Biochemist: Which surface of the Nonomuraea acyl carrier protein does this nanobody cover?

The target sequence is MREASASVRIELESLLGHEIASPSPDVRLFEDLALDSTSLLELLMNLEDNVGIEVDPDEISAEVFATIGSLTDYVEKCLARKTA

The starting binder is EVQLAESGGGLVEPGGSLRLSCAASGRTSRIYIMGWGRQAPGKQRELVATIWRGGVTEYVDSVKGRFTISRDNAKNTVYLQMNSLKPEDTAVYYCNAQGYTSSHPLFDSWGQGTQVTVSS

Here is the predicted structure of the unmutated complex.
Amino acid sequence: MREASASVRIELESLLGHEIASPSPDVRLFEDLALDSTSLLELLMNLEDNVGIEVDPDEISAEVFATIGSLTDYVEKCLARKTA
Amino acid sequence: EVQLAESGGGLVEPGGSLRLSCAASGRTSRIYIMGWGRQAPGKQRELVATIWRGGVTEYVDSVKGRFTISRDNAKNTVYLQMNSLKPEDTAVYYCNAQGYTSSHPLFDSWGQGTQVTVSS
């Protein structure tokens, strides 16, 4: 079983096309990684495909997309729901 | 099979305002993002404003402060309030809806477009 933080980092780096030099939970997705909404949609799709979570469109908020850490927390929530 | 119906385009003087609207119908439950793109003559179509179902918005720099995107989730409708219009904003404006299903890749639906012309 892969850790949620490792999975999120792998999919983010795949989307960006390069490694994240100083990854931390505080890295901001829009401001620091320069992602846009379409990129983040693709990230969610890739997380569903590769990690096997189910994303609920109604749960997507500014807090979910704030940082690597907050996205990881959301993925953990989705993983816990899948195994329940 | 999302259908998008735009309205609100027209001719306006520089400095004027227009409000675009777009109603989505069909399989709207998997729409994560609605937005507006525009295509000026001789240029590629570009998204200029997007809004997530939960209200997160994003704008390109050229329209920040002048355009405001909003949505009414109950009506599956997105709006674009365009203020302080410039001749450079002249384009066909297309409504956009994006999402995905659990078994299939990203869908990216576009409307038929509505002309916005800013001219003195």

Structural biologist: It covers a helix and a neighbouring stretch of loop and short helical turns, where hydrophobic side chains lie between acidic ones. All structures and outcomes here are computed predictions rather than measurements. Numbering runs sequentially along each chain, not by an antibody scheme.

Biochemist: What does R53N/V56I do in CDR2?

Structural biologist: It is predicted to be beneficial and becomes the best design so far. Asn53 replaces arginine's salt bridge to target Asp58 with a hydrogen bond, staying against target Pro57. Ile56, like valine, rests on target Ser61 and Ala62. Binder Gly54 gains a backbone-to-backbone hydrogen bond with target Ile60, so the loop may sit better, though neither mutation alone can be credited.

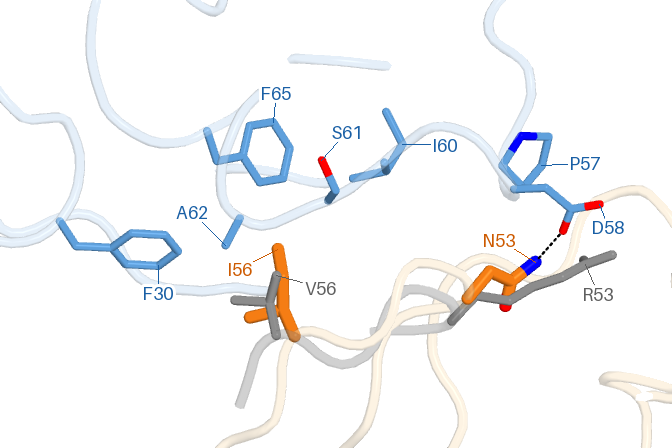
R53N/V56I near target Pro57, Asp58, Ser61 and Ala62, with old side chains gray, new ones orange and target residues blue. Here and below, any dashes link polar atoms that lie close in one sampled model; only those that persist from model to model count as bonds in the text.

Biochemist: And Q98V/Y100W, in CDR3?

Structural biologist: That mutant is a much poorer predicted binder. Trp100 keeps tyrosine's contacts with target Leu41, Leu44, Met45 and Glu48, while Val98 loses only glutamine's faint touch on target Thr38. Binder Tyr32 leaves target Leu44 but gains a hydrogen bond to the backbone of target Val55. These small shifts don't explain so large a drop.

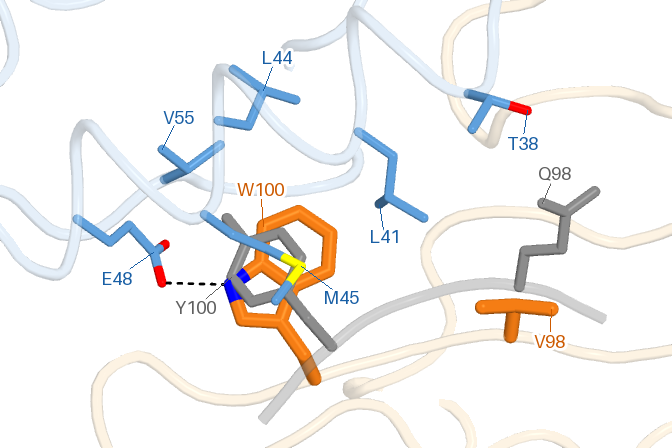
Q98V/Y100W beside target Thr38, Leu41, Met45 and Glu48.

Biochemist: How does Y32I/E58Q fare?

Structural biologist: It underperforms badly in silico. Tyr32, in CDR1, spans target Leu41, Leu44, Val55, Pro57 and Ile60, whereas isoleucine reaches only Leu41 and Pro57. Gln58 keeps the hydrogen bond to target Ser37 and adds contact with target Phe30, but binder Asn53 loses its bond to target Asp58. Thinner coverage of the hydrophobic patch is a plausible cause.

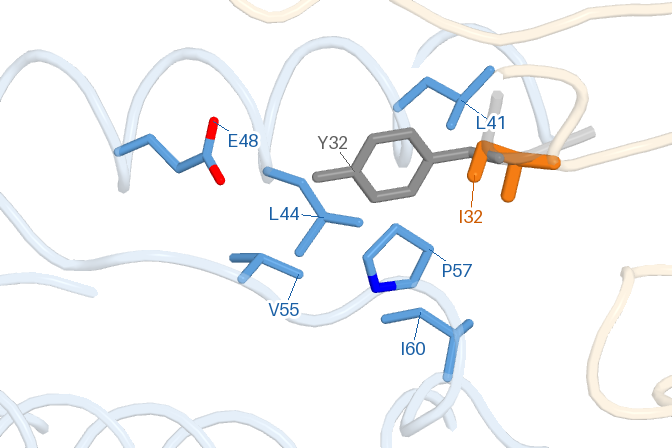
Y32I among target Leu41, Leu44, Val55, Pro57 and Ile60.

Biochemist: What about two arginines, Y32R/G54R?

Structural biologist: The pair is predicted to be strongly deleterious, and no reliable bound arrangement emerges. Tyr32 had covered hydrophobic residues, and Gly54 had bonded to the backbone of target Ile60. Burying a charge in tyrosine's place could be costly, but there are no new contacts to check that against.

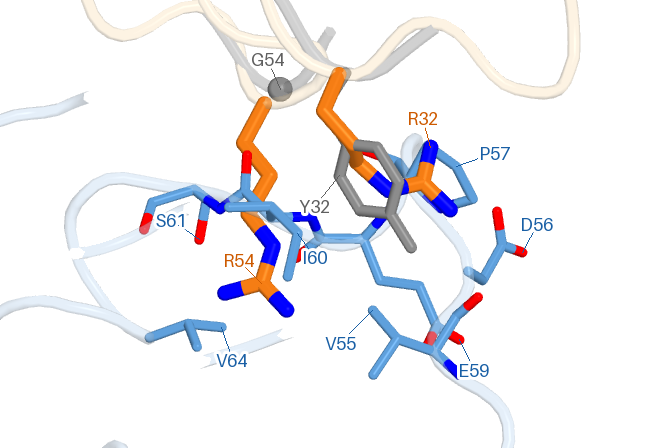
Y32R/G54R laid onto the earlier design's pose, near target Val55, Pro57 and Ile60.

Biochemist: What happens with G99L/Y100D?

Structural biologist: It is predicted to be harmful. Gly99 grazed target Leu41, and leucine finds no lasting partner. Asp100 keeps target Met45 but gives up tyrosine's packing on target Leu41 and Leu44. It also puts a negative charge near target Glu48, where there had been a hydrogen bond, so repulsion probably adds to the lost packing.

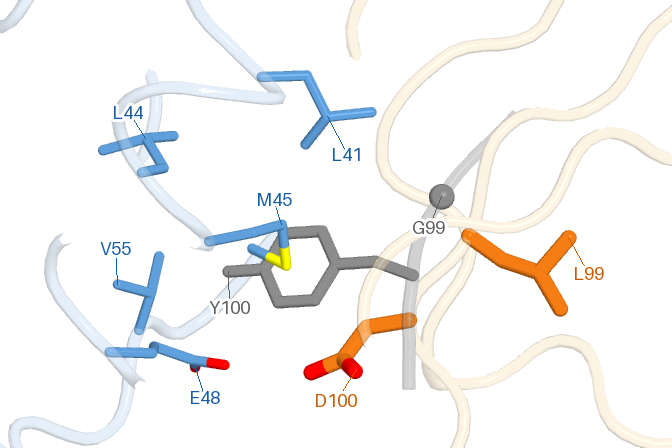
G99L/Y100D beside target Leu41, Met45 and Glu48.

Biochemist: And the leucine mutations W52L/Y100L?

Structural biologist: Predicted binding is far poorer. Trp52 lies against target Ser37, Leu40, Leu41, Leu44, Ile60 and Phe65 and hydrogen-bonds to Ser37, while leucine retains only the Ser37 packing. Leu100 holds only target Met45. Leucine is hydrophobic, but it seems too small to replace these rings, although their separate costs are unknown.

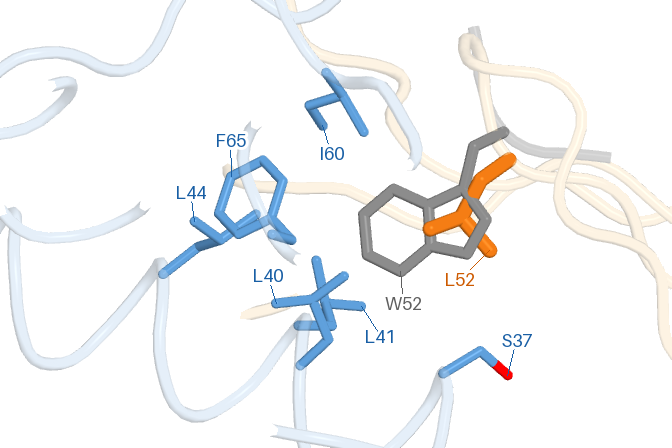
W52L facing target Ser37, Leu40, Leu44, Ile60 and Phe65.

Biochemist: How about Y32I/Y100T?

Structural biologist: This mutant is predicted to be very harmful, and its position on the target is uncertain. Both tyrosines had touched target Leu41 and Leu44. Their shorter, branched replacements presumably cannot cover the same area of the helix.

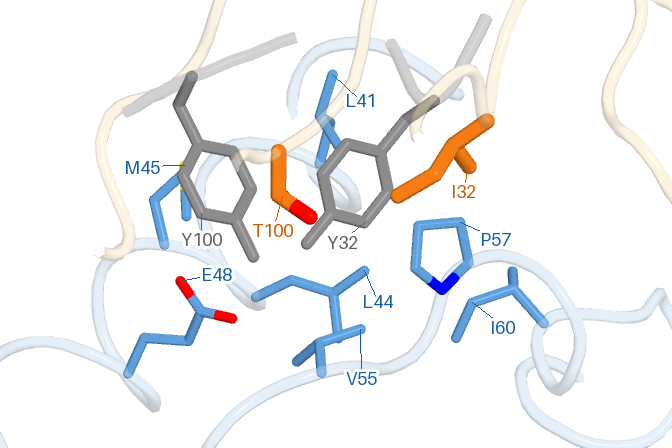
Y32I/Y100T with target Leu41, Leu44, Glu48 and Pro57.

Biochemist: What does Y32R/H104K give?

Structural biologist: A much poorer predicted binder, with no trustworthy model of the complex. His104 only brushed target Met45, whereas Tyr32 was central to the hydrophobic contact. That makes Arg32 the likelier culprit, though the mutations aren't separated.

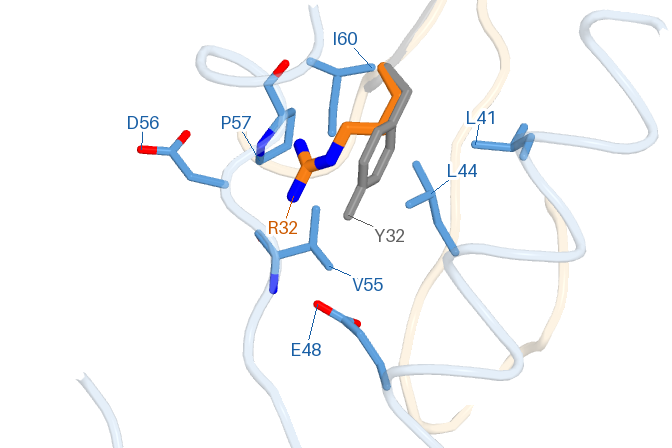
Y32R laid onto the earlier design's pose, near target Leu41, Val55 and Pro57.

Biochemist: And Y32L/N53D/E58D?

Structural biologist: It underperforms severely in silico, leaving no dependable contacts to read. Leu32 removes the aromatic ring, Asp53 puts an acid where asparagine bonded to target Asp58, and shortening binder Glu58 may put target Ser37 out of reach. Any of these could contribute.

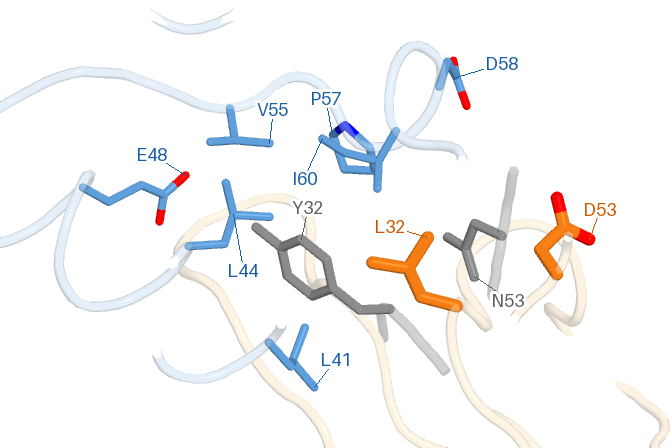
Y32L/N53D near target Leu41, Val55, Pro57 and Asp58.

Biochemist: What about T50L/Y100W/P105S?

Structural biologist: It is predicted to be helpful, and is now the best design so far. Trp100 preserves tyrosine's packing and its hydrogen bond to target Glu48, and also reaches target Val55. Leu50 grazes target Ser37, where threonine had no stable contact, and Ser105, like proline, skims target Met45. Binder His104 now settles on Met45 and bonds to Glu48, while binder Tyr32 trades target Leu44 and Ile60 for a bond to the Val55 backbone. Y100W also appeared in the unsuccessful mutant with Q98V, so the accompanying mutations evidently matter.

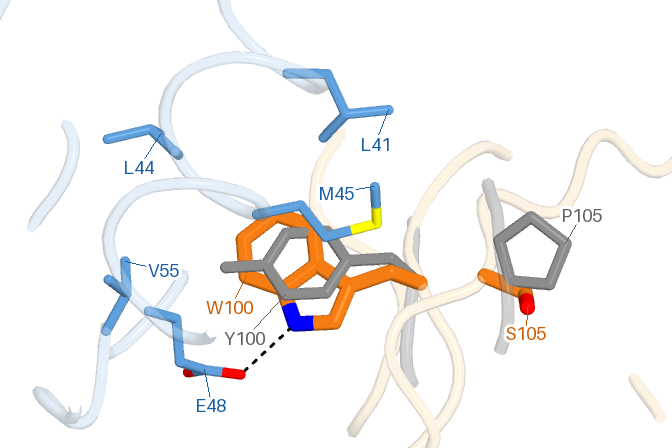
Y100W/P105S beside target Met45, Glu48 and Val55.

Biochemist: How does I33M/I56T compare with that?

Structural biologist: It is predicted to be highly deleterious, and the binder cannot be placed with confidence. Ile33 had rested on target Ser37 and Leu41, and Ile56 on target Ile60, Ser61, Ala62 and Phe65. Polar threonine may suit that largely nonpolar patch poorly, and the longer methionine may not fit against the helix.

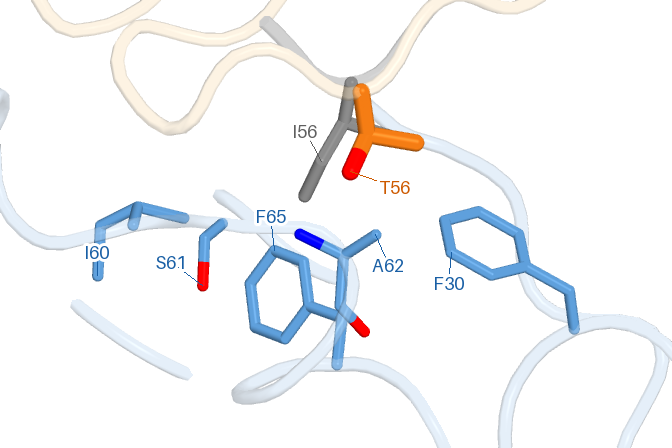
I56T laid onto the earlier design's pose, near target Ile60, Ala62 and Phe65.

Biochemist: And I31M/N53D/G55W?

Structural biologist: It underperforms by a wide margin in silico. Trp55 adds packing on target Ile60, Ser61 and Ala62, where glycine made little contact. However, Met31 loses a light touch on target Pro57, and Asp53 loses the hydrogen bond to target Asp58. An acid facing an acid may outweigh the added surface, or the bulky tryptophan may strain the loop.

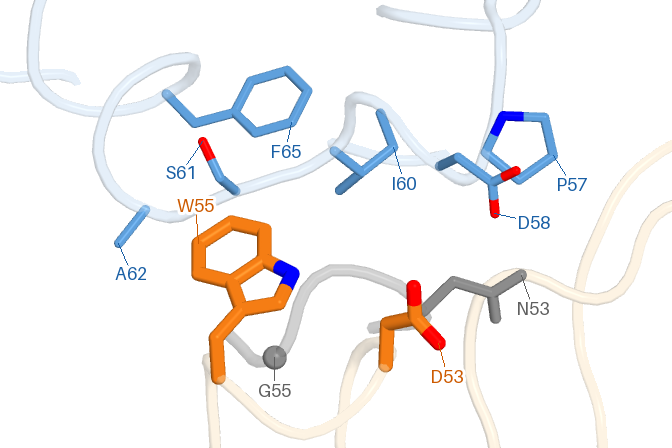
N53D/G55W with target Pro57, Asp58, Ile60 and Ser61.

Biochemist: What comes of W52L/E58A?

Structural biologist: A far poorer predicted binder, with no convincing docked structure. The mutations remove Trp52's broad hydrophobic contact and both side chains that hydrogen-bond to target Ser37. Alanine would relieve binder Glu58's closeness to the like-charged target Asp36, but any such relief appears insufficient.

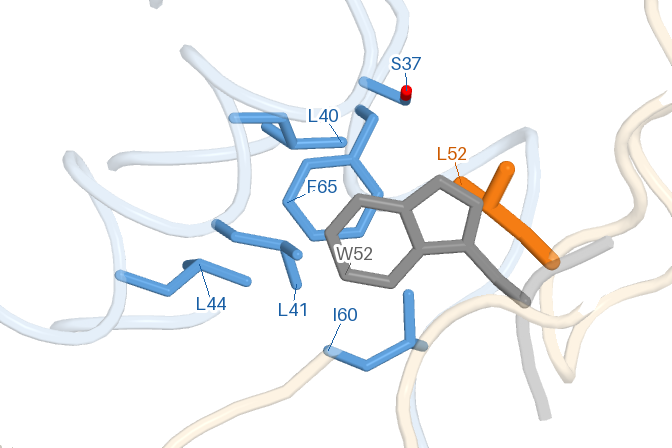
W52L among target Ser37, Leu40, Leu41 and Phe65.

Biochemist: What about H104V/L106V?

Structural biologist: That pair is predicted to be very harmful. His104 lay against target Met45, Glu48 and Asp49, bonding to Glu48, whereas valine scarcely reaches Met45. Val106 keeps target Leu41 and Met45 but loses Glu42. CDR3 seems to need reach here, and valine's side chain also cannot hydrogen-bond.

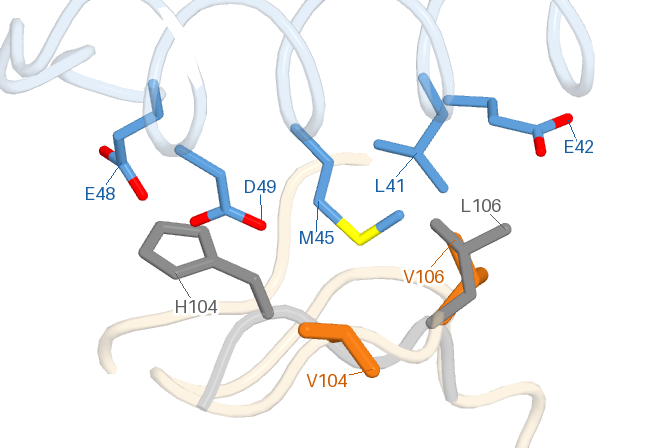
H104V/L106V along target Glu42, Met45, Glu48 and Asp49.

Biochemist: How does I33V/G54T do?

Structural biologist: It underperforms in silico. Val33 loses target Ser37 and keeps only a glancing contact with target Leu41. Thr54 still bonds to the backbone of target Ile60 and adds packing there and on target Asp58. The loss at binder position 33 may be responsible, though replacing a flexible glycine with a branched residue could matter too.

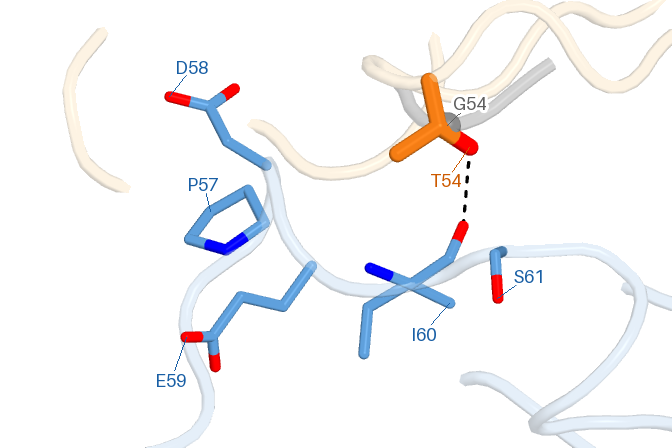
G54T beside target Asp58 and Ile60.

Biochemist: And R30G/G54R?

Structural biologist: It outperforms the best design so far in silico and takes its place. Binder position 30 has no persistent contact before or after. Arg54 exchanges glycine's bond to target Ile60 for one to the backbone of target Asp58, and lies along Asp58, Ile60 and Ser61. A positive charge may suit this acidic stretch, although no salt bridge appears and R30G could contribute. Since Arg54 is accommodated here, Y32R looks more suspect in the earlier Y32R/G54R mutant.

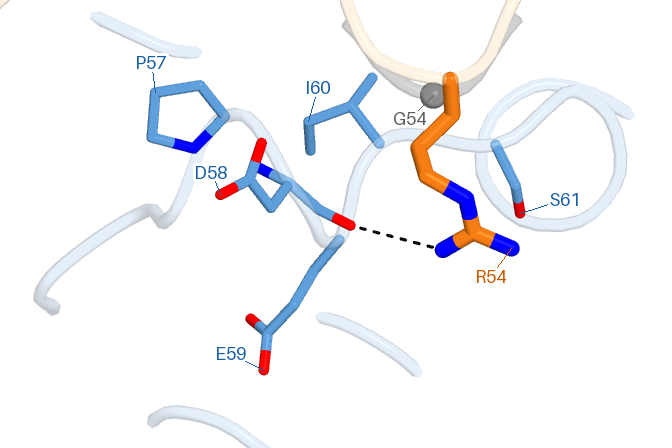
G54R beside target Asp58, Ile60 and Ser61.

Biochemist: What does N53W/W100M do?

Structural biologist: It is predicted to be strongly deleterious. Trp53 only skims target Pro57 and Asp58, losing asparagine's hydrogen bond. Met100 retains target Leu44 and Met45 but loses Leu41, Val55 and the bond to Glu48. Both sites seem to favor a well-placed hydrogen-bond donor over hydrophobicity alone.

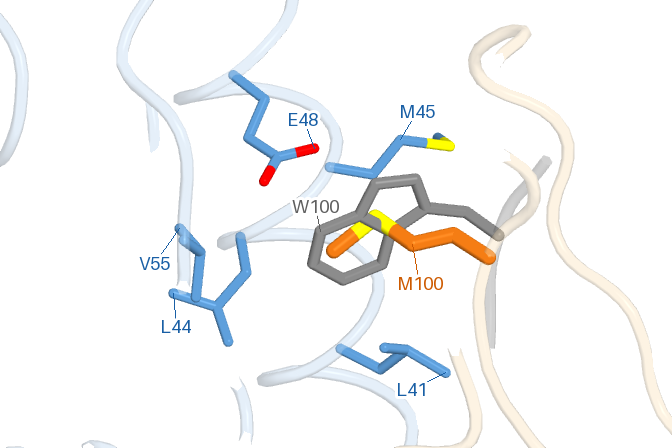
W100M facing target Leu41, Leu44, Met45, Glu48 and Val55.

Biochemist: Which design is best overall?

Structural biologist: The one carrying R30G/T50L/R53N/G54R/V56I/Y100W/P105S. It is a far better predicted binder than the start, with a confidently modelled interface.

Its sequence is EVQLAESGGGLVEPGGSLRLSCAASGRTSGIYIMGWGRQAPGKQRELVALIWNRGITEYVDSVKGRFTISRDNAKNTVYLQMNSLKPEDTAVYYCNAQGWTSSHSLFDSWGQGTQVTVSS

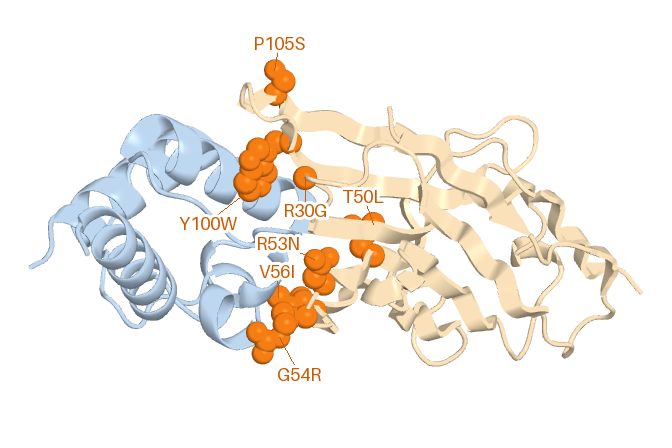
The whole final complex, with the target pale blue, the binder pale orange and side chains that differ from the start as orange spheres.

Biochemist: So what does this target want from a binder?

Structural biologist: The predictions favor large aromatics that can also hydrogen-bond: binder Tyr32, Trp52 and Trp100, covering the hydrophobic patch around target Leu41, Leu44 and Val55. Around them, they favor nonpolar side chains with enough reach, as in binder Ile33, Ile56 and Leu106. At the polar rim, they favor hydrogen bonds from binder Asn53 and Arg54 to target Asp58, binder His104 to target Glu48, and binder Glu58 to target Ser37.

Because the mutations come in groups, each position's preference is an inference. Still, the predictions argue against shrinking the aromatics, putting a charge at binder position 32, trimming the surrounding side chains, or placing acids at binder positions 53 and 100, where they face the target's own.